# Nanobody recognition of a bacterial nucleotidyltransferase domain-containing protein

Target, a nucleotidyltransferase domain-containing protein from bacteria: MMEKPSDVINEFIWEVKSQLGSHIQQIVLFGSYARNDESEGSDIDILLLVDYSDAEIKEIQYSIYDVAFELEMATGKDISPVIINIEQFRYWKDTLPFYRNIKREGVVLHDTKGV

Starting nanobody, numbered sequentially along the chain: QVQLQESGGGLVQAGGSLTLSCAVSGLTISRYVMGWFRQAPGKEREFVAAIIRSGRSAYYTDSVKGRFTISRDNAKNTVFLQMNSLKPEDTAVYYCAATQGGPRKMLIRSDGYIYWGQGTQVTVSS

Predicted structure:
Amino acid sequence: MMEKPSDVINEFIWEVKSQLGSHIQQIVLFGSYARNDESEGSDIDILLLVDYSDAEIKEIQYSIYDVAFELEMATGKDISPVIINIEQFRYWKDTLPFYRNIKREGVVLHDTKGV
Amino acid sequence: QVQLQESGGGLVQAGGSLTLSCAVSGLTISRYVMGWFRQAPGKEREFVAAIIRSGRSAYYTDSVKGRFTISRDNAKNTVFLQMNSLKPEDTAVYYCAATQGGPRKMLIRSDGYIYWGQGTQVTVSS
């Protein structure tokens, strides 16, 4: 049984990387967990930046939602994944309010640049 | 020509059990999240249960947890709702529904579902 939010997040990351492989370019924690102001019942907001087109995202998104669902049922932690094309995110990150908030507050959990 | 046909409803005494079935034609349920909703007279349709495409995990509204079990048989293209320890407040028309998927917040809402059955009446007498 996973006891901590970080364990649940790591399991989610492992599973989505297992399913999508190198198509996952970056994984970013955002929202209340990234700001350290979460409460009981807060969603764990995770951005998946992928190299899939919007049409391809529509095909694969259901498998990612199923991973989040299974982890929520097993752990009680509500994982809210958001999947965005990485070039689209880079293009809009200083313009669209949602993307700017992620740029400002996000915590990178995984990056294919590897350091 | 998608059809979801519920069956198995009826009159049952409080404390009793019923099994609802939802036979699906025109789509392959293995590609869909399946759900059950219910509607009592004068009330809005409310979420009861949902089961993900693999069948490994399900979510239930609080009032039915521990009493109801949703299951699926993808080979038979059929979804089930086992209802135990029935109470008068479970009296409603029960609807089967299907959607391609989404976050849990969408799966508990009726507007998150694309295909609907006609409903089967469940009446629980005291």

All structures and binding changes described here come from computational prediction, not from the laboratory.

## 1. G101N and L107Y

With G101N and L107Y in CDR3, the nanobody is predicted to bind far worse. In the parent, the best design so far, G101 grazes target Y62 and L107 rests against target F69. The variant cannot be placed reliably on the target. Both substitutions add bulk, and either might crowd the interface.

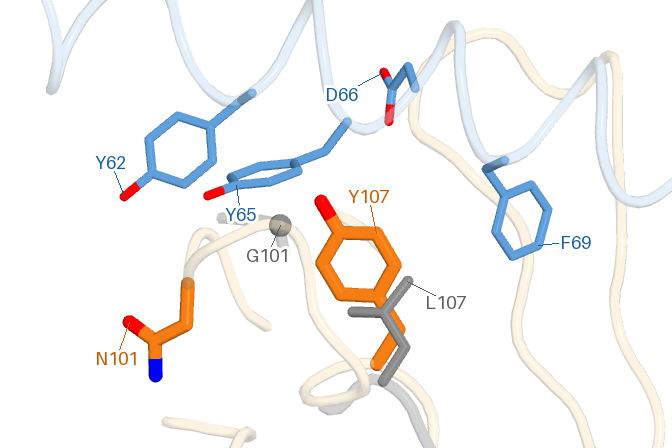
G101N and L107Y laid onto the parent's pose near target Y62, Y65, D66 and F69, with old side chains gray, new ones orange and target residues blue. Throughout, dashed lines are the polar contacts of just the one model drawn; only those that persist from model to model count as bonds in the text.

## 2. S54A and R104Y

Pairing S54A in CDR2 with R104Y in CDR3 makes binding much less likely, by the model, and leaves the pose uncertain. S54 only brushes target E70, whereas R104 lies against target F69 and E72 and forms salt bridges with E72 and D78. Tyrosine cannot replace that charge, a plausible cause, though S54A may contribute.

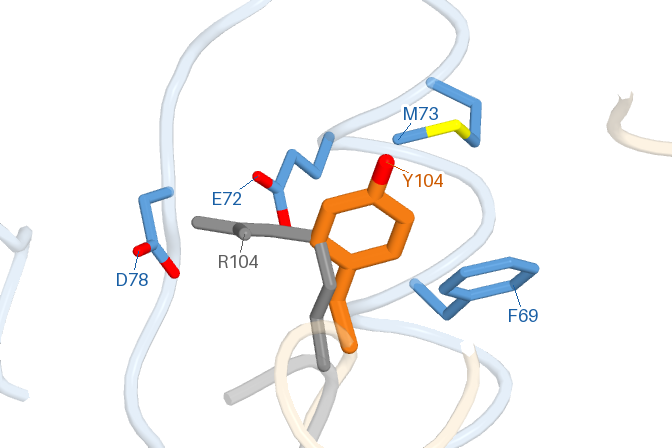
R104Y beside target F69, E72, M73 and D78.

## 3. G102L

G102L alone is far inferior by the score. The parent's CDR3 glycine sits at the edge of contact with target Y62 and Y65, and with leucine no dependable complex emerges. The loop may lack room for a side chain here, or need a backbone conformation that favors glycine.

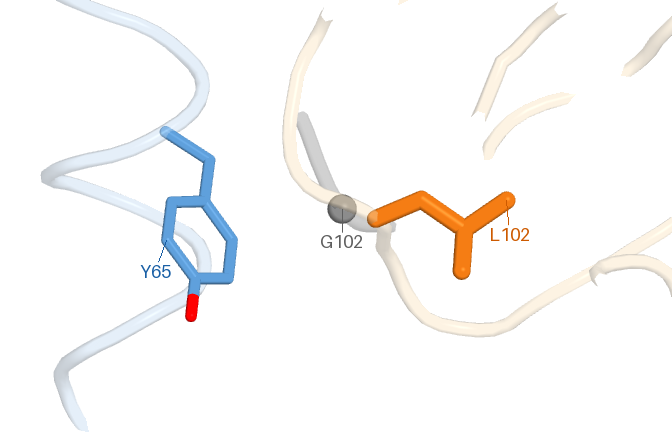
G102L next to target Y65.

## 4. Y59M and Q100R

The variant carrying Y59M in CDR2 and Q100R in CDR3 is predicted to bind better and becomes the parent. Methionine covers target F69 and M73, as tyrosine did. R100 keeps glutamine's contact with target Y62 and adds a salt bridge to target E59, while binder R104 loses touch with F69. The new charge pair is an attractive explanation, but this variant does not separate the two substitutions.

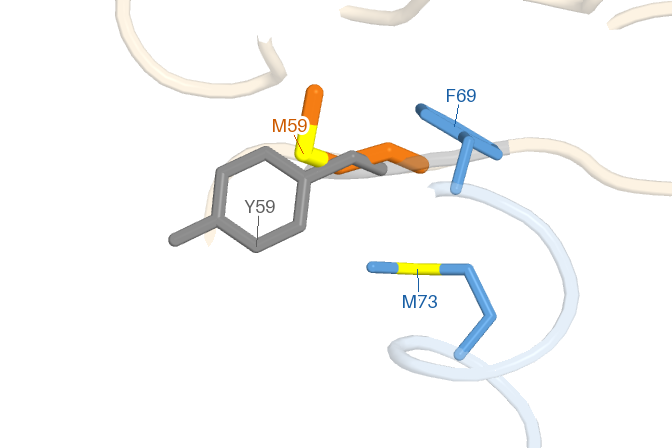
Y59M against target F69 and M73.

## 5. V33Y

By the model, V33Y in CDR1 is much less likely to bind. Valine makes only glancing contact with target D66, and the tyrosine variant has no trustworthy pose. A large ring probably does not fit here, so a light contact need not imply free space.

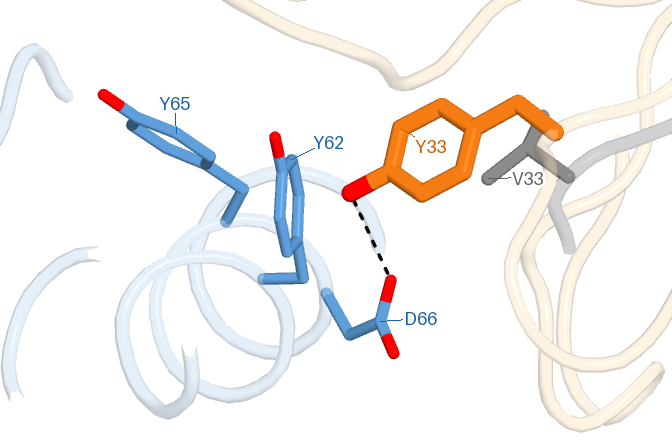
V33Y near target Y62, Y65 and D66.

## 6. R100V

R100V is predicted to bind far worse, with no settled placement on the target. Arginine bridges to target E59 and leans on Y62, while valine is short, branched and uncharged. The earlier glutamine supported a complex without a charge, so reach or backbone preference probably matters alongside the salt bridge.

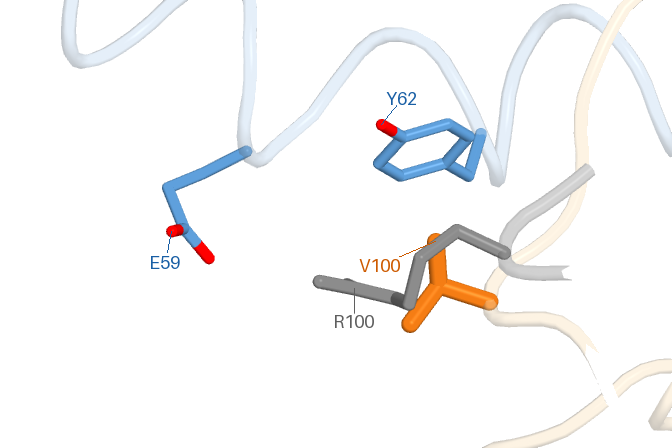
R100V with target E59 and Y62.

## 7. I52L and L107M

Together, I52L in CDR2 and L107M in CDR3 are far inferior by the score, and the model cannot position the variant with confidence. In the parent, I52 nestles against target D66, F69 and E70, and L107 also meets F69. Both replacements remain hydrophobic, which suggests that shape matters around this ring at one or both positions.

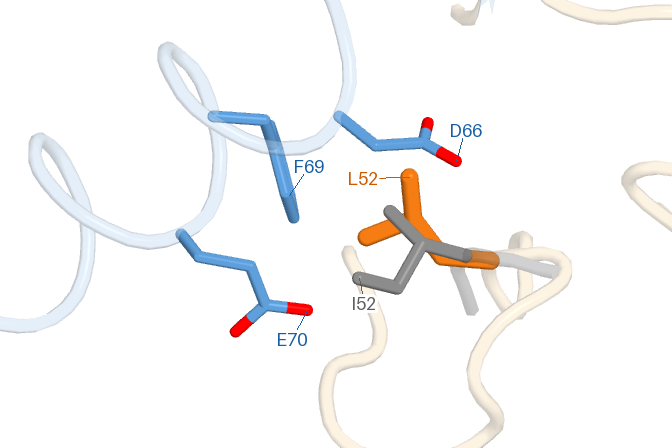
I52L beside target D66, F69 and E70.

## 8. P103L

P103L in CDR3 is more likely to bind, by the model, and is carried forward. Proline touches target Y65, whereas leucine spans both Y65 and P81, a strand residue. Binder R31 also gains a salt bridge to target E59. The longer nonpolar side chain appears to fill the space between helix and strand more completely.

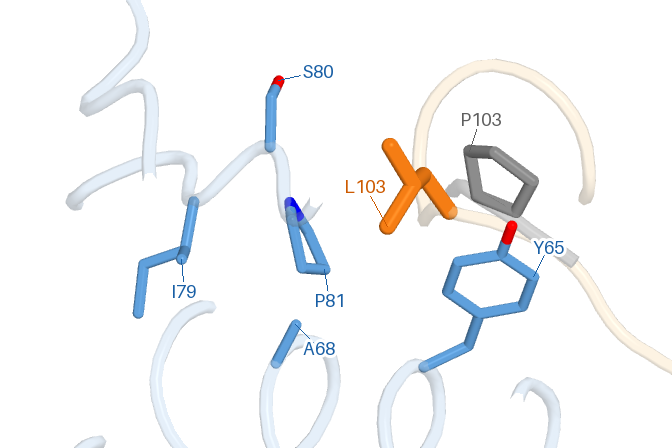
P103L among target Y65, A68, I79, S80 and P81.

## 9. M59Y and G112A

Combining M59Y with G112A in CDR3 gives a variant that is superior by the score, and it becomes the parent. The restored tyrosine meets target F69 and M73, as methionine did, and binder R104 regains contact with F69. Residue 112 has no persistent target contact in either form. Tyrosine may organize the packing around F69, or alanine may steady the loop; their effects are not separated.

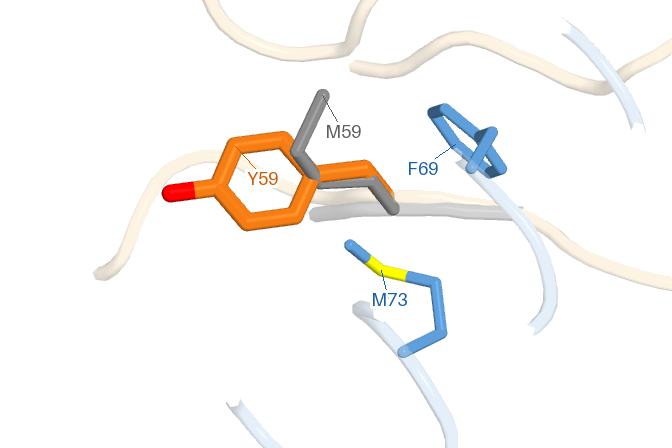
M59Y against target F69 and M73.

## 10. G102A and R104N

Predicted binding is far worse with G102A and R104N, and no reliable pose remains. In the parent, G102 skims target Y65, while R104 runs along target F69, E72 and M73 and pairs with the charge of E72. Asparagine lacks both that length and that charge. Alanine, however, alters a glycine already sensitive to leucine, so either change could be responsible.

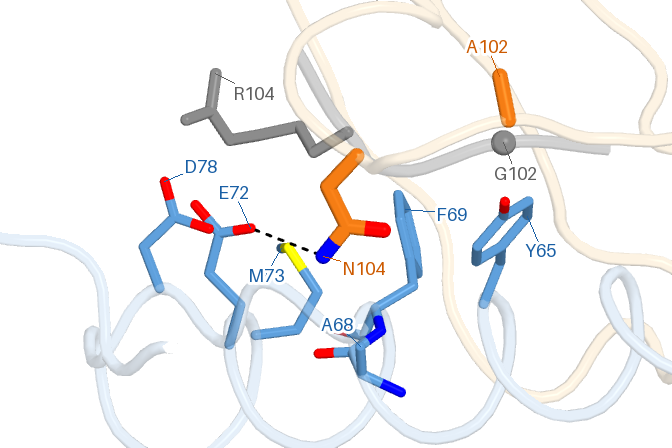
R104N and G102A near target Y65, A68, F69, E72, M73 and D78.

## 11. L103P

The reversion L103P is inferior by the score. Proline retains the contact with target Y65 but gives up P81. This mirrors variant 8 in a different parent and strengthens the inference that reaching the strand is useful.

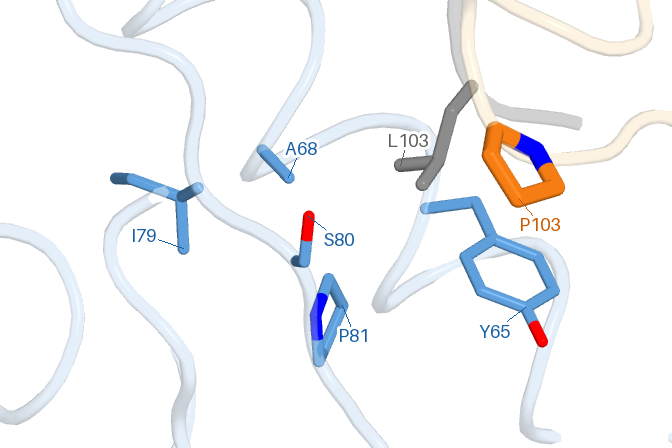
L103P among target Y65, A68, I79, S80 and P81.

## 12. L103F

L103F is predicted to bind about as well as the parent, which keeps its leucine. Phenylalanine holds target Y65 and P81 and adds S80. Binder S57 gains a hydrogen bond to target E70, R104 a backbone hydrogen bond to E72, and K105 packing against D43. Meanwhile, packing is lost between binder I52 and target D66, S57 and E70, and R104 and F69. The ring seems to fit through a rearrangement whose gains and losses cancel.

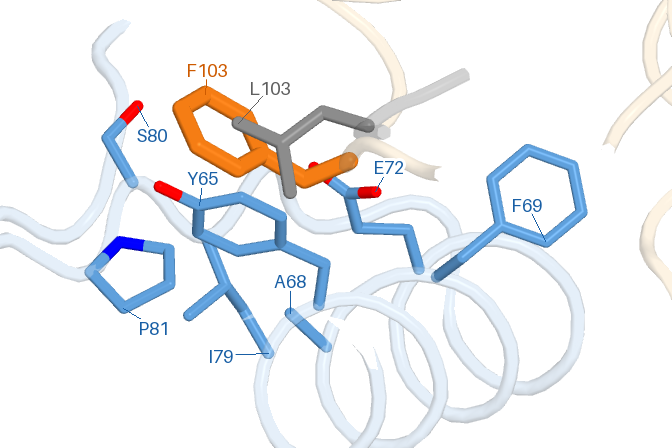
L103F with target Y65, A68, F69, E72, I79, S80 and P81.

## 13. G102Y and L107I

A variant with G102Y and L107I is much less likely to bind, by the model, which finds no convincing arrangement for it. Tyrosine puts a ring where glycine just reaches target Y65, and isoleucine moves the branch point of a side chain resting on target F69. Crowding at 102 would agree with variant 3, but an effect of L107I cannot be excluded.

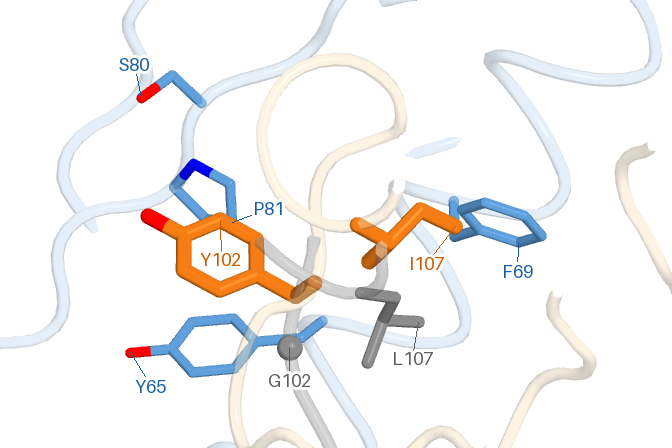
G102Y and L107I near target Y65, F69, S80 and P81.

## 14. I52V and Y59T

I52V with Y59T is far inferior by the score. Valine keeps target F69 but loses isoleucine's contacts with D66 and E70, and binder R56 no longer lies against E70. Threonine still touches target F69 and M73, though it offers less surface than tyrosine. Shrinking both side chains probably loosens the fit of CDR2 against the helix.

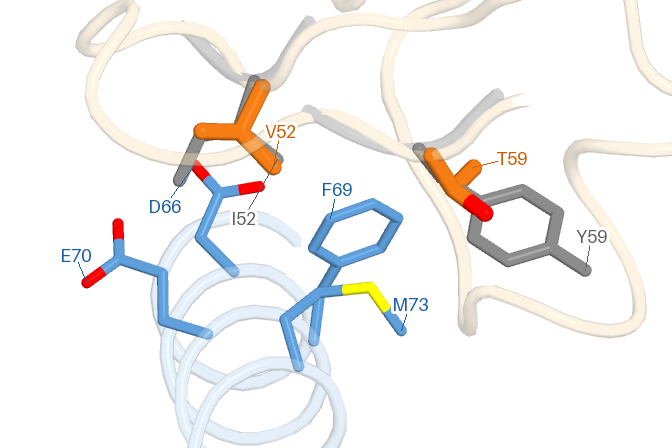
I52V and Y59T beside target D66, F69, E70 and M73.

## 15. R56W and Y59L

The CDR2 pair R56W and Y59L is predicted to bind far worse. Arginine lies along target E70 and forms a salt bridge with it, whereas tryptophan makes no lasting target contact. Leucine keeps target F69 but loses M73. Binder S57 trades packing for a hydrogen bond at E70, and binder I52 and R104 lose target D66 and M73, respectively. With losses so widespread, neither substitution can be singled out.

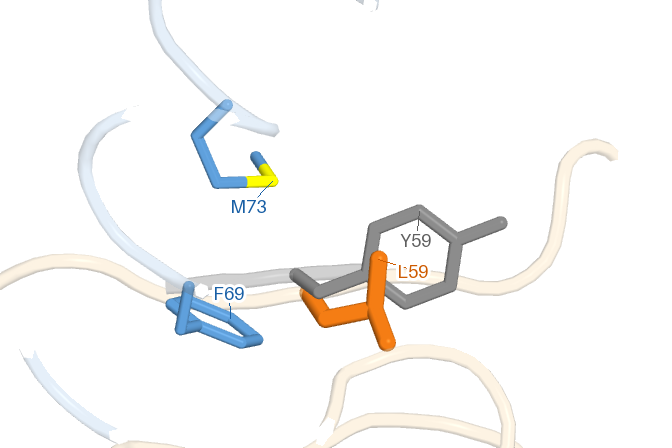
Y59L near target F69 and M73.

## 16. G101D

G101D makes binding much less likely, by the model. Glycine's faint contact with target Y62 disappears, and aspartate forms no stable replacement. The salt bridge from binder R100 to target E59 is lost, as is the contact from binder L103 to target P81. Aspartate may distort the loop, and its negative charge is probably unwelcome near this acidic surface.

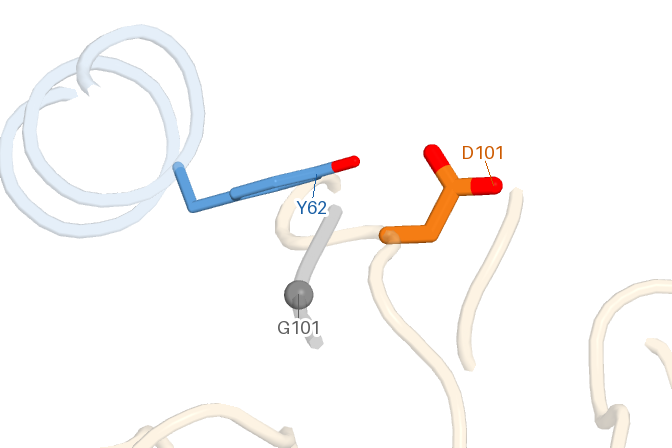
G101D next to target Y62.

## 17. R53N and L107I

R53N in CDR2, combined with L107I, is far inferior by the score and leaves the binding geometry unresolved. In the parent, R53 leans on target Y62 and forms a salt bridge with D66, a dual role that short, neutral asparagine is unlikely to fill. L107I again reshapes the contact with target F69, so the cause remains ambiguous.

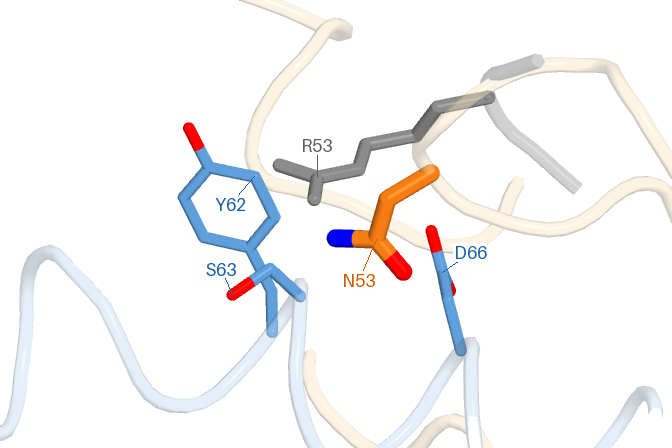
R53N near target Y62, S63 and D66.

## 18. R56N

R56N is predicted to bind worse. Arginine's packing and salt bridge with target E70 both vanish, and asparagine finds no steady partner. Since tryptophan also fails to engage E70, the position seems to call for positive charge on a long side chain.

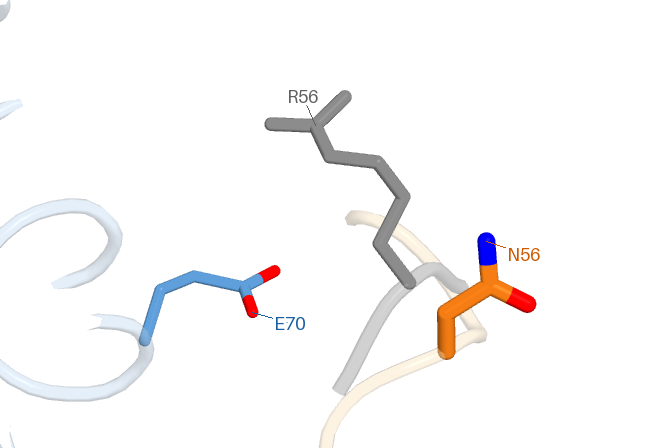
R56N beside target E70.

## The final design and the target's preferences

The best design overall is variant 9, which differs from the start by Q100R, P103L and G112A. It is predicted to bind far better than the starting nanobody, with a confidently modelled interface.

Final sequence: QVQLQESGGGLVQAGGSLTLSCAVSGLTISRYVMGWFRQAPGKEREFVAAIIRSGRSAYYTDSVKGRFTISRDNAKNTVFLQMNSLKPEDTAVYYCAATRGGLRKMLIRSDAYIYWGQGTQVTVSS

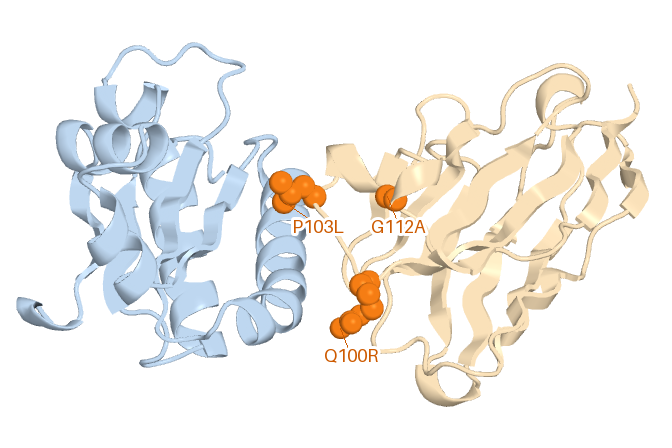
The final complex, with the target pale blue, the binder pale orange and the side chains that differ from the start shown as orange spheres.

The predictions favor close packing around target F69, supplied by binder I52, S57, Y59, R104 and L107, with Y59 and R104 also covering target M73. Isoleucine at 52 and leucine at 107 are the safer choices, although their replacements appear only in paired substitutions. At 59, tyrosine is the best supported, and methionine is tolerated. At 103, leucine or phenylalanine spans target Y65 and P81, which proline does not.

Around this nonpolar patch, the model favors long, positively charged side chains facing the target's acids: binder R53 with D66, R56 with E70, R100 with E59, R104 with E72 and K105 with D43. Single substitutions directly support the arginines at 56 and 100.

The predictions argue against shortening or neutralizing these arginines, adding bulk at binder V33 or G102, and placing an acid at G101. These last three residues make little contact with the target, yet appear to give the loops the room or shape they need.